# Shaping an antibody Fv against a MarR family regulator

The target is a MarR family DNA-binding transcriptional regulator from Sporomusa, possibly a single domain of it, and the site poses a mixed chemical problem. A short loop presents a proline, a tyrosine and an aspartate in a row, while the surrounding helices mix charged side chains with amides and small nonpolar patches. A binder has to cover the nonpolar surfaces while finding partners for the polar groups it takes out of water.

All structures and binding outcomes here are computed predictions, and none comes from an experiment.

Target sequence: MEIDGLLMHQLFQTTRIISYSLNRYFSPYDLHFSEWGIIITLMEREPMTQRGLAAYLNVEPAAISKSLTRMERKGLIMREVGSDRREKRVFLTEEAKKNYQVWNNIAGEHRKAVLADLDWGKKNEIYQLLKGICQATQQCEEKKQ

Starting Fv: VH: QVQLQESGPGLVAPSQSLSITCTVSGFSLTRYRVNWVRQPPGKGLEWLGMILTEGGTLYNSALKSRLSISKDNSKSQVFLKMNSLHTDDTARYYCARMDNPYLAYWGQGTTVTVSS VL: DIVLTQSPASLSASVGETVTITCRASGNVINLVAWYQQKQGKSPQLLVYYASNLADGVPSRFSGSGSGTQYSLKINSLQPDDFGSYYCQHKFLTFTFGGGTKLEIK

Here is the predicted structure of the unmutated complex.
């Protein structure tokens, strides 16, 4: 297997393993890592439409819809009709905001465990490389129009 | 108002099964986790397990093989079942609502005596 | 699993005294520590959560502190109603109570 294939395979495997591990950290707190991604986004950017969340998180609309339904049932979000009656705006509940610090601390401990062997310089280098791959991929998609 | 109330058998013979019902009011089981905790006479608190809002369960590893926790969201009830009882399982059994991973609201507890 | 060692196991004190109860964890519990009070014949009641936050309705003479592996509950100016048992609990990935501290009137 050539290095390009090995690299891409490893990238997907690493992401899958990290997500599985994060879910195990969140399981005692009745949270899924995808719900955490939505919570982080809403803490910074609420209110957002469901379509806006899907676009921002690079997640399929059906997956966002399913997550939001579970989160609303759990009391983590609320939805209300905006000025465009075709789309609801999504907000965090006050209960979710009160829990945020606990969830954020759990995510932080997970990151410490996962990244323990990397110093700041290596973390920054990996971050810049991944950012570059992301930009190149987006440019390829735009050129295919 | 948030309330939890345990209802159990009182007296149970060894080797039999224990079933306790926690009836809740003032909140939805789809929004809050519920924990089970027991306290043997004159002893400390022991966490037994909990049921998550989406129905998953976590158990005390020492008791896991004998425990089953379930719920009925529409009836606002959480159920504890413990099999293969021993006299050491004599205790007061509590259910409690978990808020921001702390047990903020407790039931009064129900005493279960395991005796011949 | 992280074990909590609570000390002392029992403590005698007079009304008006100040007491401190400690809880030592076998590993870092990242401030996910609660303290509960249990009066004789009653259900436990939450006193402190997230190591140092007072639960609603808890008098300010109670205070929690600590970080990492070491946590404390302090009770200033003991009142007659404060005698009973006290338990710490951590909730980092697993859930464990300390062994308890019985606070008795001297």
């Amino acid at each position: 297997m050539e290095i390009d294939g090995l690299l891409m395979h490893q990238l997907f495997q690493t992401t899958r393993i990290i997500s599985y591990s994060l879910n195990r950290y969140f399981s005692p707190y009745d949270l899924h890592f995808s719900e955490w991604g939505i919570i982080i986004t809403l803490m910074e950017r609420e209110p957002m439409t469901q379509r806006g969340l899907a676009a921002y998180l690079n997640v399929e609309p059906a997956a966002i819809s399913k997550s939001l339904t579970r989160m609303e049932r759990k009391g983590l979000i609320m939805r209300e009709v905006g000025s465009d009656r075709r789309e609801k705006r999504v907000f965090l509940t006050e209960e979710a905001k009160k829990n945020y610090q606990v969830w954020n601390n759990i995510a932080g401990e997970h990151r410490k465990a996962v990244l323990a062997d990397l110093d700041w310089g290596k973390k920054n280098e990996i971050y810049q490389l991944l950012k570059g791959i992301c930009q190149a991929t987006q440019q390829c998609e735009e050129k295919k129009q | 108002q948030v309330q939890l109330q345990e209802s159990g058998p009182g007296l149970v013979a060894p080797s039999q099964s224990l079933s306790i019902t926690c009836t809740v009011s003032g909140f939805s089981l789809t929004r809050y986790r519920v924990n089970w905790v027991r306290q043997p006479p004159g002893k400390g608190l022991e966490w037994l397990g909990m049921i998550l809002t989406e129905g998953g369960t976590l158990y005390n590893s020492a008791l896991k093989s004998r425990l089953s926790i379930s719920k009925d969201n529409s009836k606002s009830q959480v159920f504890l079942k413990m099999n293969s009882l021993h006299t050491d399982d004599t205790a007061r059994y509590y259910c409690a609502r978990m808020d921001n991973p702390y047990l903020a609201y407790w039931g009064q507890g129900t005493t279960v005596t395991v005796s011949s | 699993d992280i074990v909590l060692t609570q000390s002392p196991a029992s403590l005698s004190a007079s009304v008006g005294e100040t007491v401190t109860i400690t809880c030592r964890a076998s590993g870092n519990v990242i401030n996910l520590v609660a303290w509960y009070q249990q009066k004789q014949g009653k259900s436990p009641q939450l006193l402190v959560y997230y190591a140092s936050n007072l639960a609603d309705g808890v008098p300010s003479r109670f205070s929690g502190s600590g970080s990492g592996t070491q946590y404390s509950l302090k009770i200033n100016s003991l009142q007659p109603d404060d005698f009973g048992s006290y338990y710490c609990q951590h909730k980092f990935l697993t859930f464990t109570f300390g062994g308890g501290t019985k606070l008795e009137i001297k």

Numbering runs sequentially along each chain and follows no antibody scheme. Binder residues are marked VH or VL, and unmarked residues belong to the target. Each trial edits the running best, which at first is the starting Fv.

## Trial 1: VH Leu52→Lys and VH Met98→Phe

Where VH Leu52→Lys and VH Met98→Phe are made, predicted affinity falls steeply. VH Leu52, in CDR-H2, rests against Asp30, whereas VH Met98, in CDR-H3, has no lasting contact with the target. The variant cannot be placed reliably, so its contacts are unknown and neither edit can be blamed alone. Both are dropped.

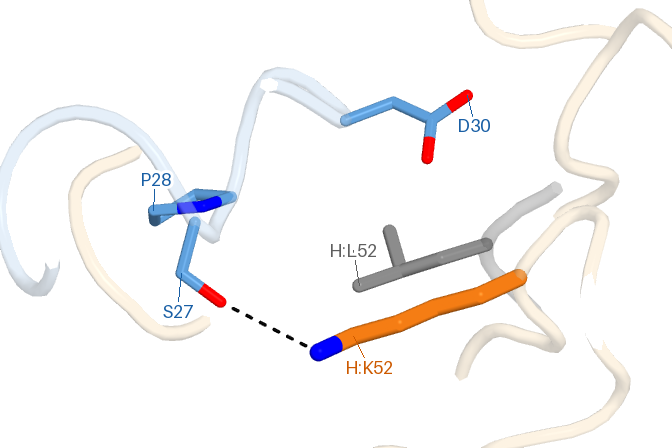
VH Leu52→Lys near Ser27, Pro28 and Asp30, with the old side chain in gray, the new one in orange and target residues in blue. Throughout, dashed lines are the polar contacts of just the one model drawn; the discussion ignores those that don't recur across predictions.

## Trial 2: VH Met98→Phe

With the running best as the baseline, VH Met98→Phe sharply lowers computed affinity for the target. The methionine has no steady contact to lose, and the variant yields no dependable binding geometry. One possibility is that a rigid ring fits poorly among the neighbors it has in the starting Fv. The edit is not kept.

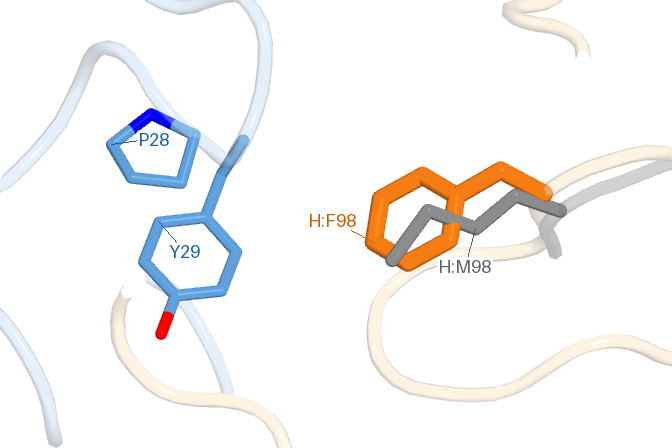
VH Met98→Phe near Pro28 and Tyr29, with the variant overlaid on the earlier design's pose.

## Trial 3: VH Leu52→Lys and VH Thr53→Asp

With VH Leu52→Lys and VH Thr53→Asp, predicted binding weakens greatly. Both original CDR-H2 residues touch Asp30, and VH Thr53 hydrogen-bonds to it through backbone and side chain while also lying against Lys74. The variant's placement is uncertain. Putting a carboxylate beside Asp30 plausibly trades a hydrogen bond for repulsion, though the trial does not isolate that edit. The starting Fv stays.

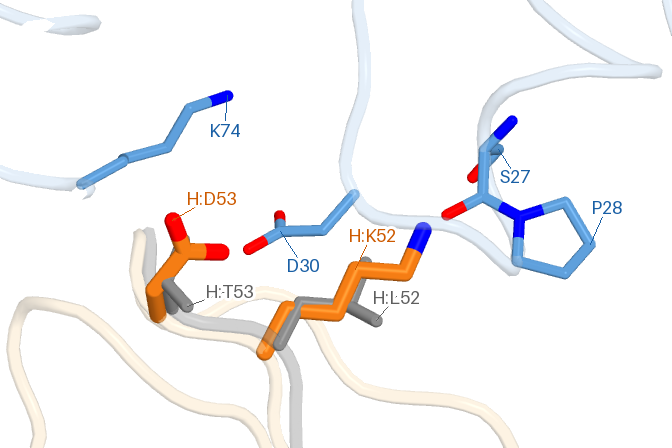
VH Thr53→Asp and VH Leu52→Lys overlaid on the earlier design's pose, with Ser27, Pro28, Asp30 and Lys74.

## Trial 4: VH Leu52→Ile, VL Tyr50→Ile and VL Phe92→Leu

Owing to VH Leu52→Ile, VL Tyr50→Ile and VL Phe92→Leu, the modelled complex weakens severely. Beforehand, VL Tyr50 in CDR-L2 meets Gln101 and hydrogen-bonds to Asn105, and VL Phe92 in CDR-L3 lies against Ile106 and Glu109. The edits remove both rings and change the branching next to Asp30. Poorer coverage of the helix may contribute, but there is no trustworthy new structure to confirm it. All three are discarded.

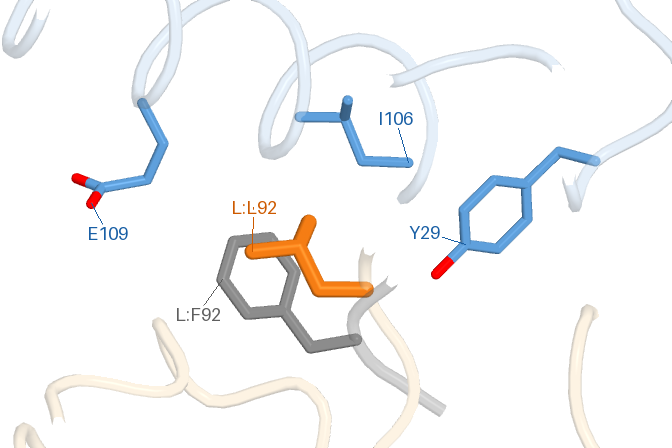
VL Phe92→Leu with Tyr29, Ile106 and Glu109.

## Trial 5: VH Arg33→Lys, VH Met98→Phe and VL Lys91→Ser

With VH Arg33→Lys, VH Met98→Phe and VL Lys91→Ser, predicted binding comes out stronger than for the running best. VH Phe98 now presses against Tyr29. In CDR-L3, VL Ser91 keeps the backbone hydrogen bond to that tyrosine and adds one through its hydroxyl. In CDR-H1, VH Lys33 touches Pro28 and Asp30 but lacks the arginine's bond to the Pro28 backbone. Elsewhere, VL Ile30 reaches Ile106, and VH Tyr32 loses its bond to Glu95.

The same phenylalanine is harmful alone in trial 2, so its effect depends on its company. The smaller side chains at VH 33 and VL 91 may make room for the ring. All three edits enter the running best.

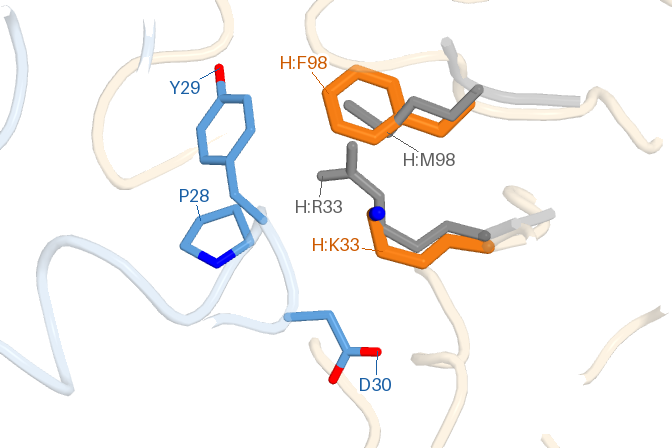
VH Arg33→Lys and VH Met98→Phe with Pro28, Tyr29 and Asp30.

## Trial 6: VL Tyr50→Leu

Predicted binding after VL Tyr50→Leu is on par with that of the running best. In this background the tyrosine leans on Val102, and leucine does the same, which suggests that either nonpolar surface can serve that contact. The running best keeps its tyrosine.

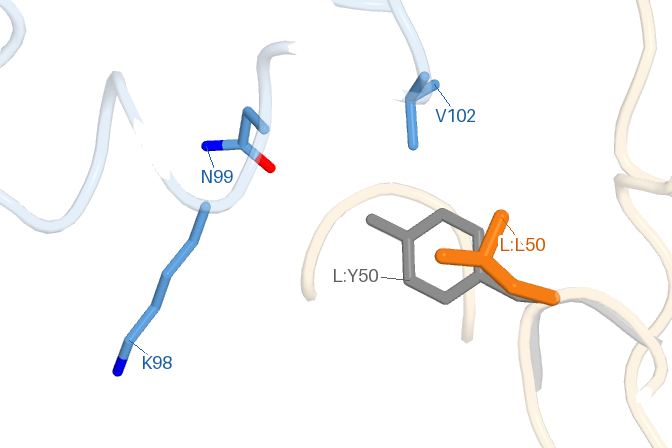
VL Tyr50→Leu with Lys98, Asn99 and Val102 of the target.

## Trial 7: VH Thr30→Asp, VH Glu54→Gly and VL Tyr50→Pro

Where VH Thr30→Asp, VH Glu54→Gly and VL Tyr50→Pro are made, expected affinity drops. VH Glu54, in CDR-H2, forms a salt bridge with Arg73, whereas glycine only grazes Asp30. VL Pro50 gives up the Val102 contact. VH Asp30, replacing a CDR-H1 threonine with no steady partner, merely brushes Arg73 and Lys74, which probably cannot repay those losses. None of the edits is kept.

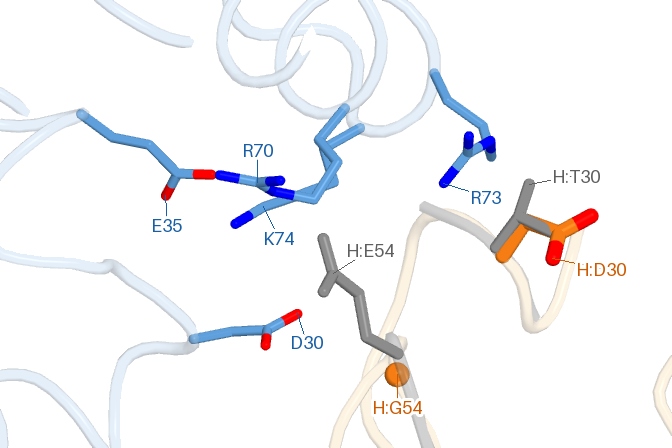
VH Glu54→Gly and VH Thr30→Asp with the target's Asp30, Glu35, Arg70, Arg73 and Lys74.

## Trial 8: VH Glu54→His

Taking the running best as the baseline, VH Glu54→His lowers predicted affinity. The Arg73 salt bridge gives way to a faint touch on Asp30, and VH Met50 loses contact with Pro28. This single edit suggests that a negative charge suits the basic patch of Arg70, Arg73 and Lys74 better than a mostly neutral ring does. The glutamate stays.

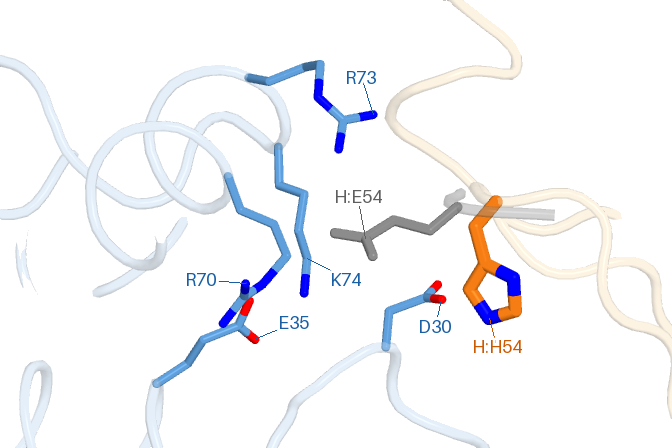
VH Glu54→His with Asp30, Glu35, Arg70, Arg73 and Lys74.

## Trial 9: VH Leu52→Lys

With VH Leu52→Lys, modelled binding improves. Leucine simply sits against Pro28 and Asp30. Lysine retains the Asp30 contact and hydrogen-bonds to both the backbone and the side chain of Ser27, and its charge probably suits the nearby aspartate as well. The losses in trials 1 and 3 may therefore reflect the accompanying edits or the earlier background. VH Lys52 is carried forward.

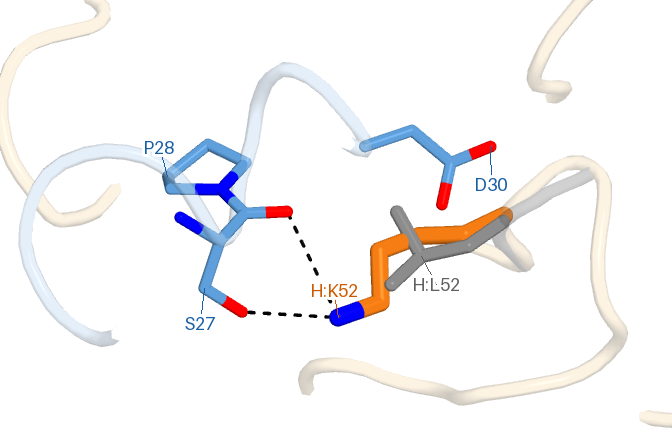
VH Leu52→Lys with Ser27, Pro28 and Asp30.

## Trial 10: VH Leu58→Pro, VH Phe98→Trp and VL Tyr50→Gln

Owing to VH Leu58→Pro, VH Phe98→Trp and VL Tyr50→Gln, the predicted complex becomes far weaker. In the running best, VH Leu58 of CDR-H2 covers Pro28, VH Phe98 meets Tyr29, and VL Tyr50 touches Gln101 and bonds to Asn105. No credible arrangement emerges for the variant. Proline may distort the backbone and tryptophan may be too bulky, but the effects cannot be separated. The edits are dropped.

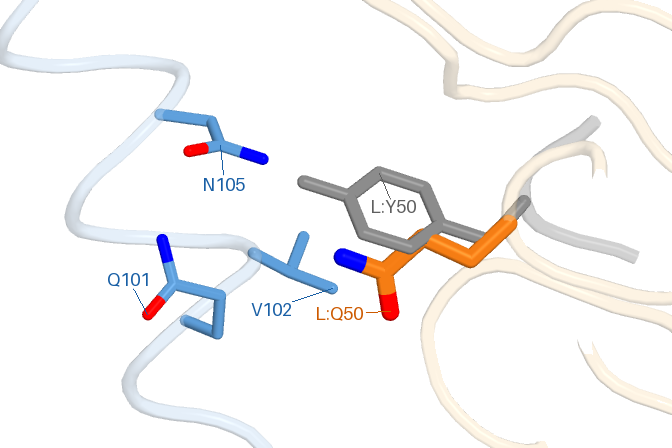
VL Tyr50→Gln with Gln101, Val102 and Asn105.

## Trial 11: VH Tyr102→Lys and VH Leu103→Phe

With VH Tyr102→Lys and VH Leu103→Phe, computed binding comes out stronger than for the running best. Neither CDR-H3 position holds a steady target contact before or after, and VH Lys52 even loses its bond to the Ser27 backbone. The contacts do not explain the gain, although an effect on loop shape is conceivable. Both edits join the running best.

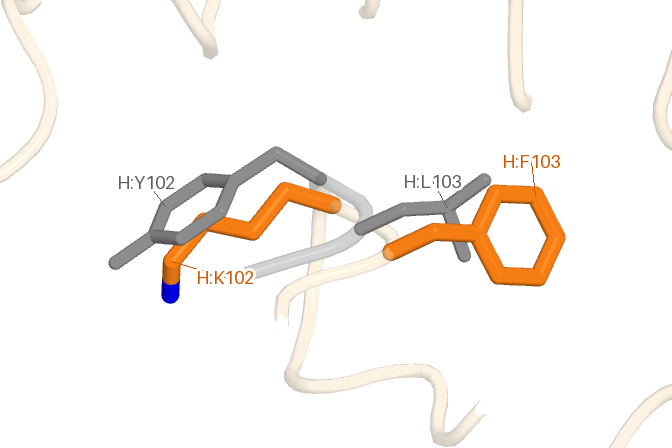
VH Tyr102→Lys and VH Leu103→Phe, with no target residue near enough to draw.

## Trial 12: VH Lys33→Leu and VL Leu32→Gln

Predicted binding after VH Lys33→Leu and VL Leu32→Gln is worse than that of the running best. VH Leu33 still touches Tyr29 and Asp30 but brings no positive charge to the aspartate. In CDR-L1, VL Gln32 exchanges nonpolar contact with Tyr29 and Ile106 for a hydrogen bond to Tyr29, and VL Ile30 loses its backbone bond to Asn105. These costs appear to outweigh new contacts elsewhere with Ser27, Arg73 and Asn99. Neither edit is retained.

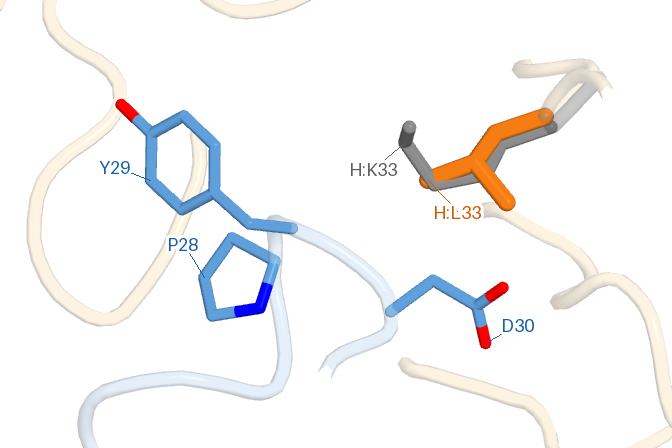
VH Lys33→Leu with Pro28, Tyr29 and Asp30.

## Trial 13: VH Phe98→Met and VL Ser91→Leu

Where VH Phe98→Met and VL Ser91→Leu are made, modelled affinity declines. Methionine still reaches Tyr29, but VL Leu91 keeps only the backbone bond to it. VH Pro101 and VL Leu32 also lose contact with Tyr29, and VH Glu54 comes near the like-charged Glu35. Although VL Leu93 gains a backbone bond to Tyr29 and VL Leu32 picks up Val102, a looser enclosure of the tyrosine is a plausible cause. The running best is unchanged.

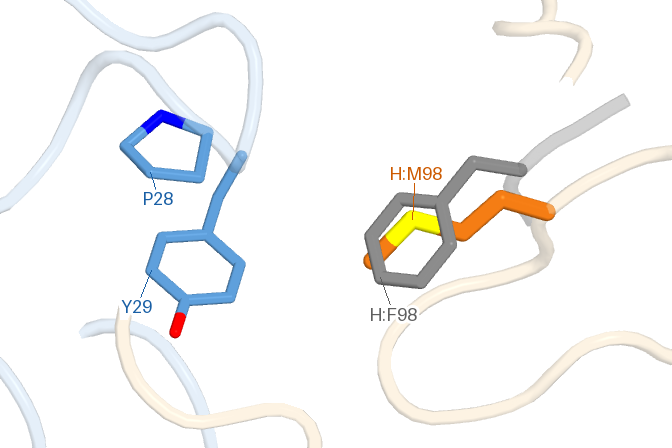
VH Phe98→Met with Pro28 and Tyr29.

## Trial 14: VH Lys33→Arg, VH Phe98→Met and VL Ser91→Ala

Against the running best, VH Lys33→Arg, VH Phe98→Met and VL Ser91→Ala greatly lower predicted affinity. Both VH positions keep their target partners, but alanine has no hydroxyl to offer Tyr29. VL Leu32 parts from Tyr29 and VL Tyr50 from Val102, while VH Asn100 gains contact with Asn99. This again points to a poorer fit around Tyr29, though the contacts only partly explain so large a loss. The edits are discarded.

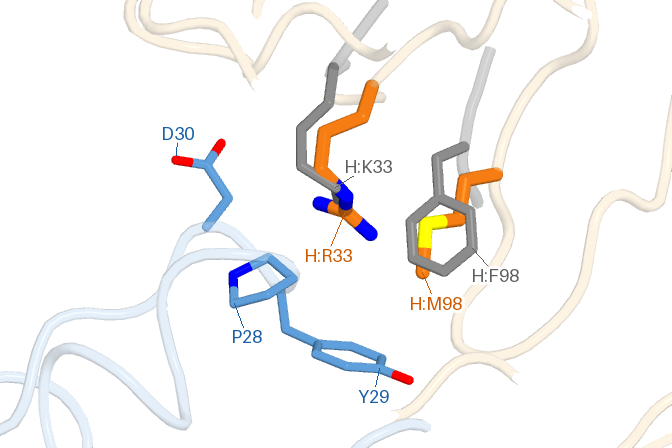
VH Lys33→Arg and VH Phe98→Met with Pro28, Tyr29 and Asp30.

## The final design and what the target wants

The overall best is the design from trial 11, which has a confidently modelled interface and is predicted to bind far better than the start. It carries VH Arg33→Lys, VH Leu52→Lys, VH Met98→Phe, VH Tyr102→Lys, VH Leu103→Phe and VL Lys91→Ser.

Final Fv: VH: QVQLQESGPGLVAPSQSLSITCTVSGFSLTRYKVNWVRQPPGKGLEWLGMIKTEGGTLYNSALKSRLSISKDNSKSQVFLKMNSLHTDDTARYYCARFDNPKFAYWGQGTTVTVSS VL: DIVLTQSPASLSASVGETVTITCRASGNVINLVAWYQQKQGKSPQLLVYYASNLADGVPSRFSGSGSGTQYSLKINSLQPDDFGSYYCQHSFLTFTFGGGTKLEIK

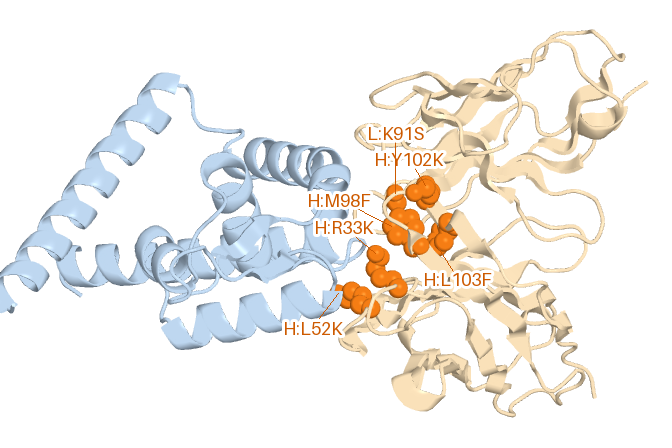
The whole final complex, with the target in pale blue, the binder in pale orange and side chains that differ from the start as orange spheres.

The predictions favor a close enclosure of Tyr29, with a phenyl ring at VH 98, a small hydroxyl side chain at VL 91, and nonpolar support from VH Pro101 and VL Leu32. VH Phe98 is favored together with VH Lys33 and VL Ser91, so the three are best treated as a set. Along the rest of the target loop, the preferred design has VH Lys52 bonding to Ser27, VH Thr53 bonding to Asp30, and VH Met50, VH Leu58 and VL Phe95 covering Pro28.

On the helices, VH Arg31 pairs with Glu95, while VL Ile30, VL Tyr50 and VL Phe92 cover the face from Val102 to Glu109. Leucine does about as well as tyrosine at VL 50 in the one background tried. Glutamate is favored at VH 54, although its salt bridge is absent from the final model. VH Lys102 and VH Phe103 are favored as a pair, for reasons the contacts do not reveal.

The predictions disfavor adding the VH 98 ring alone and removing the acid at VH 54. With less certainty, because these edits come in groups, they also argue against an acid at VH 53, leucine at VH 33, glutamine at VL 32, tryptophan at VH 98, proline at VH 58 or VL 50, and loss of the VL 91 hydroxyl.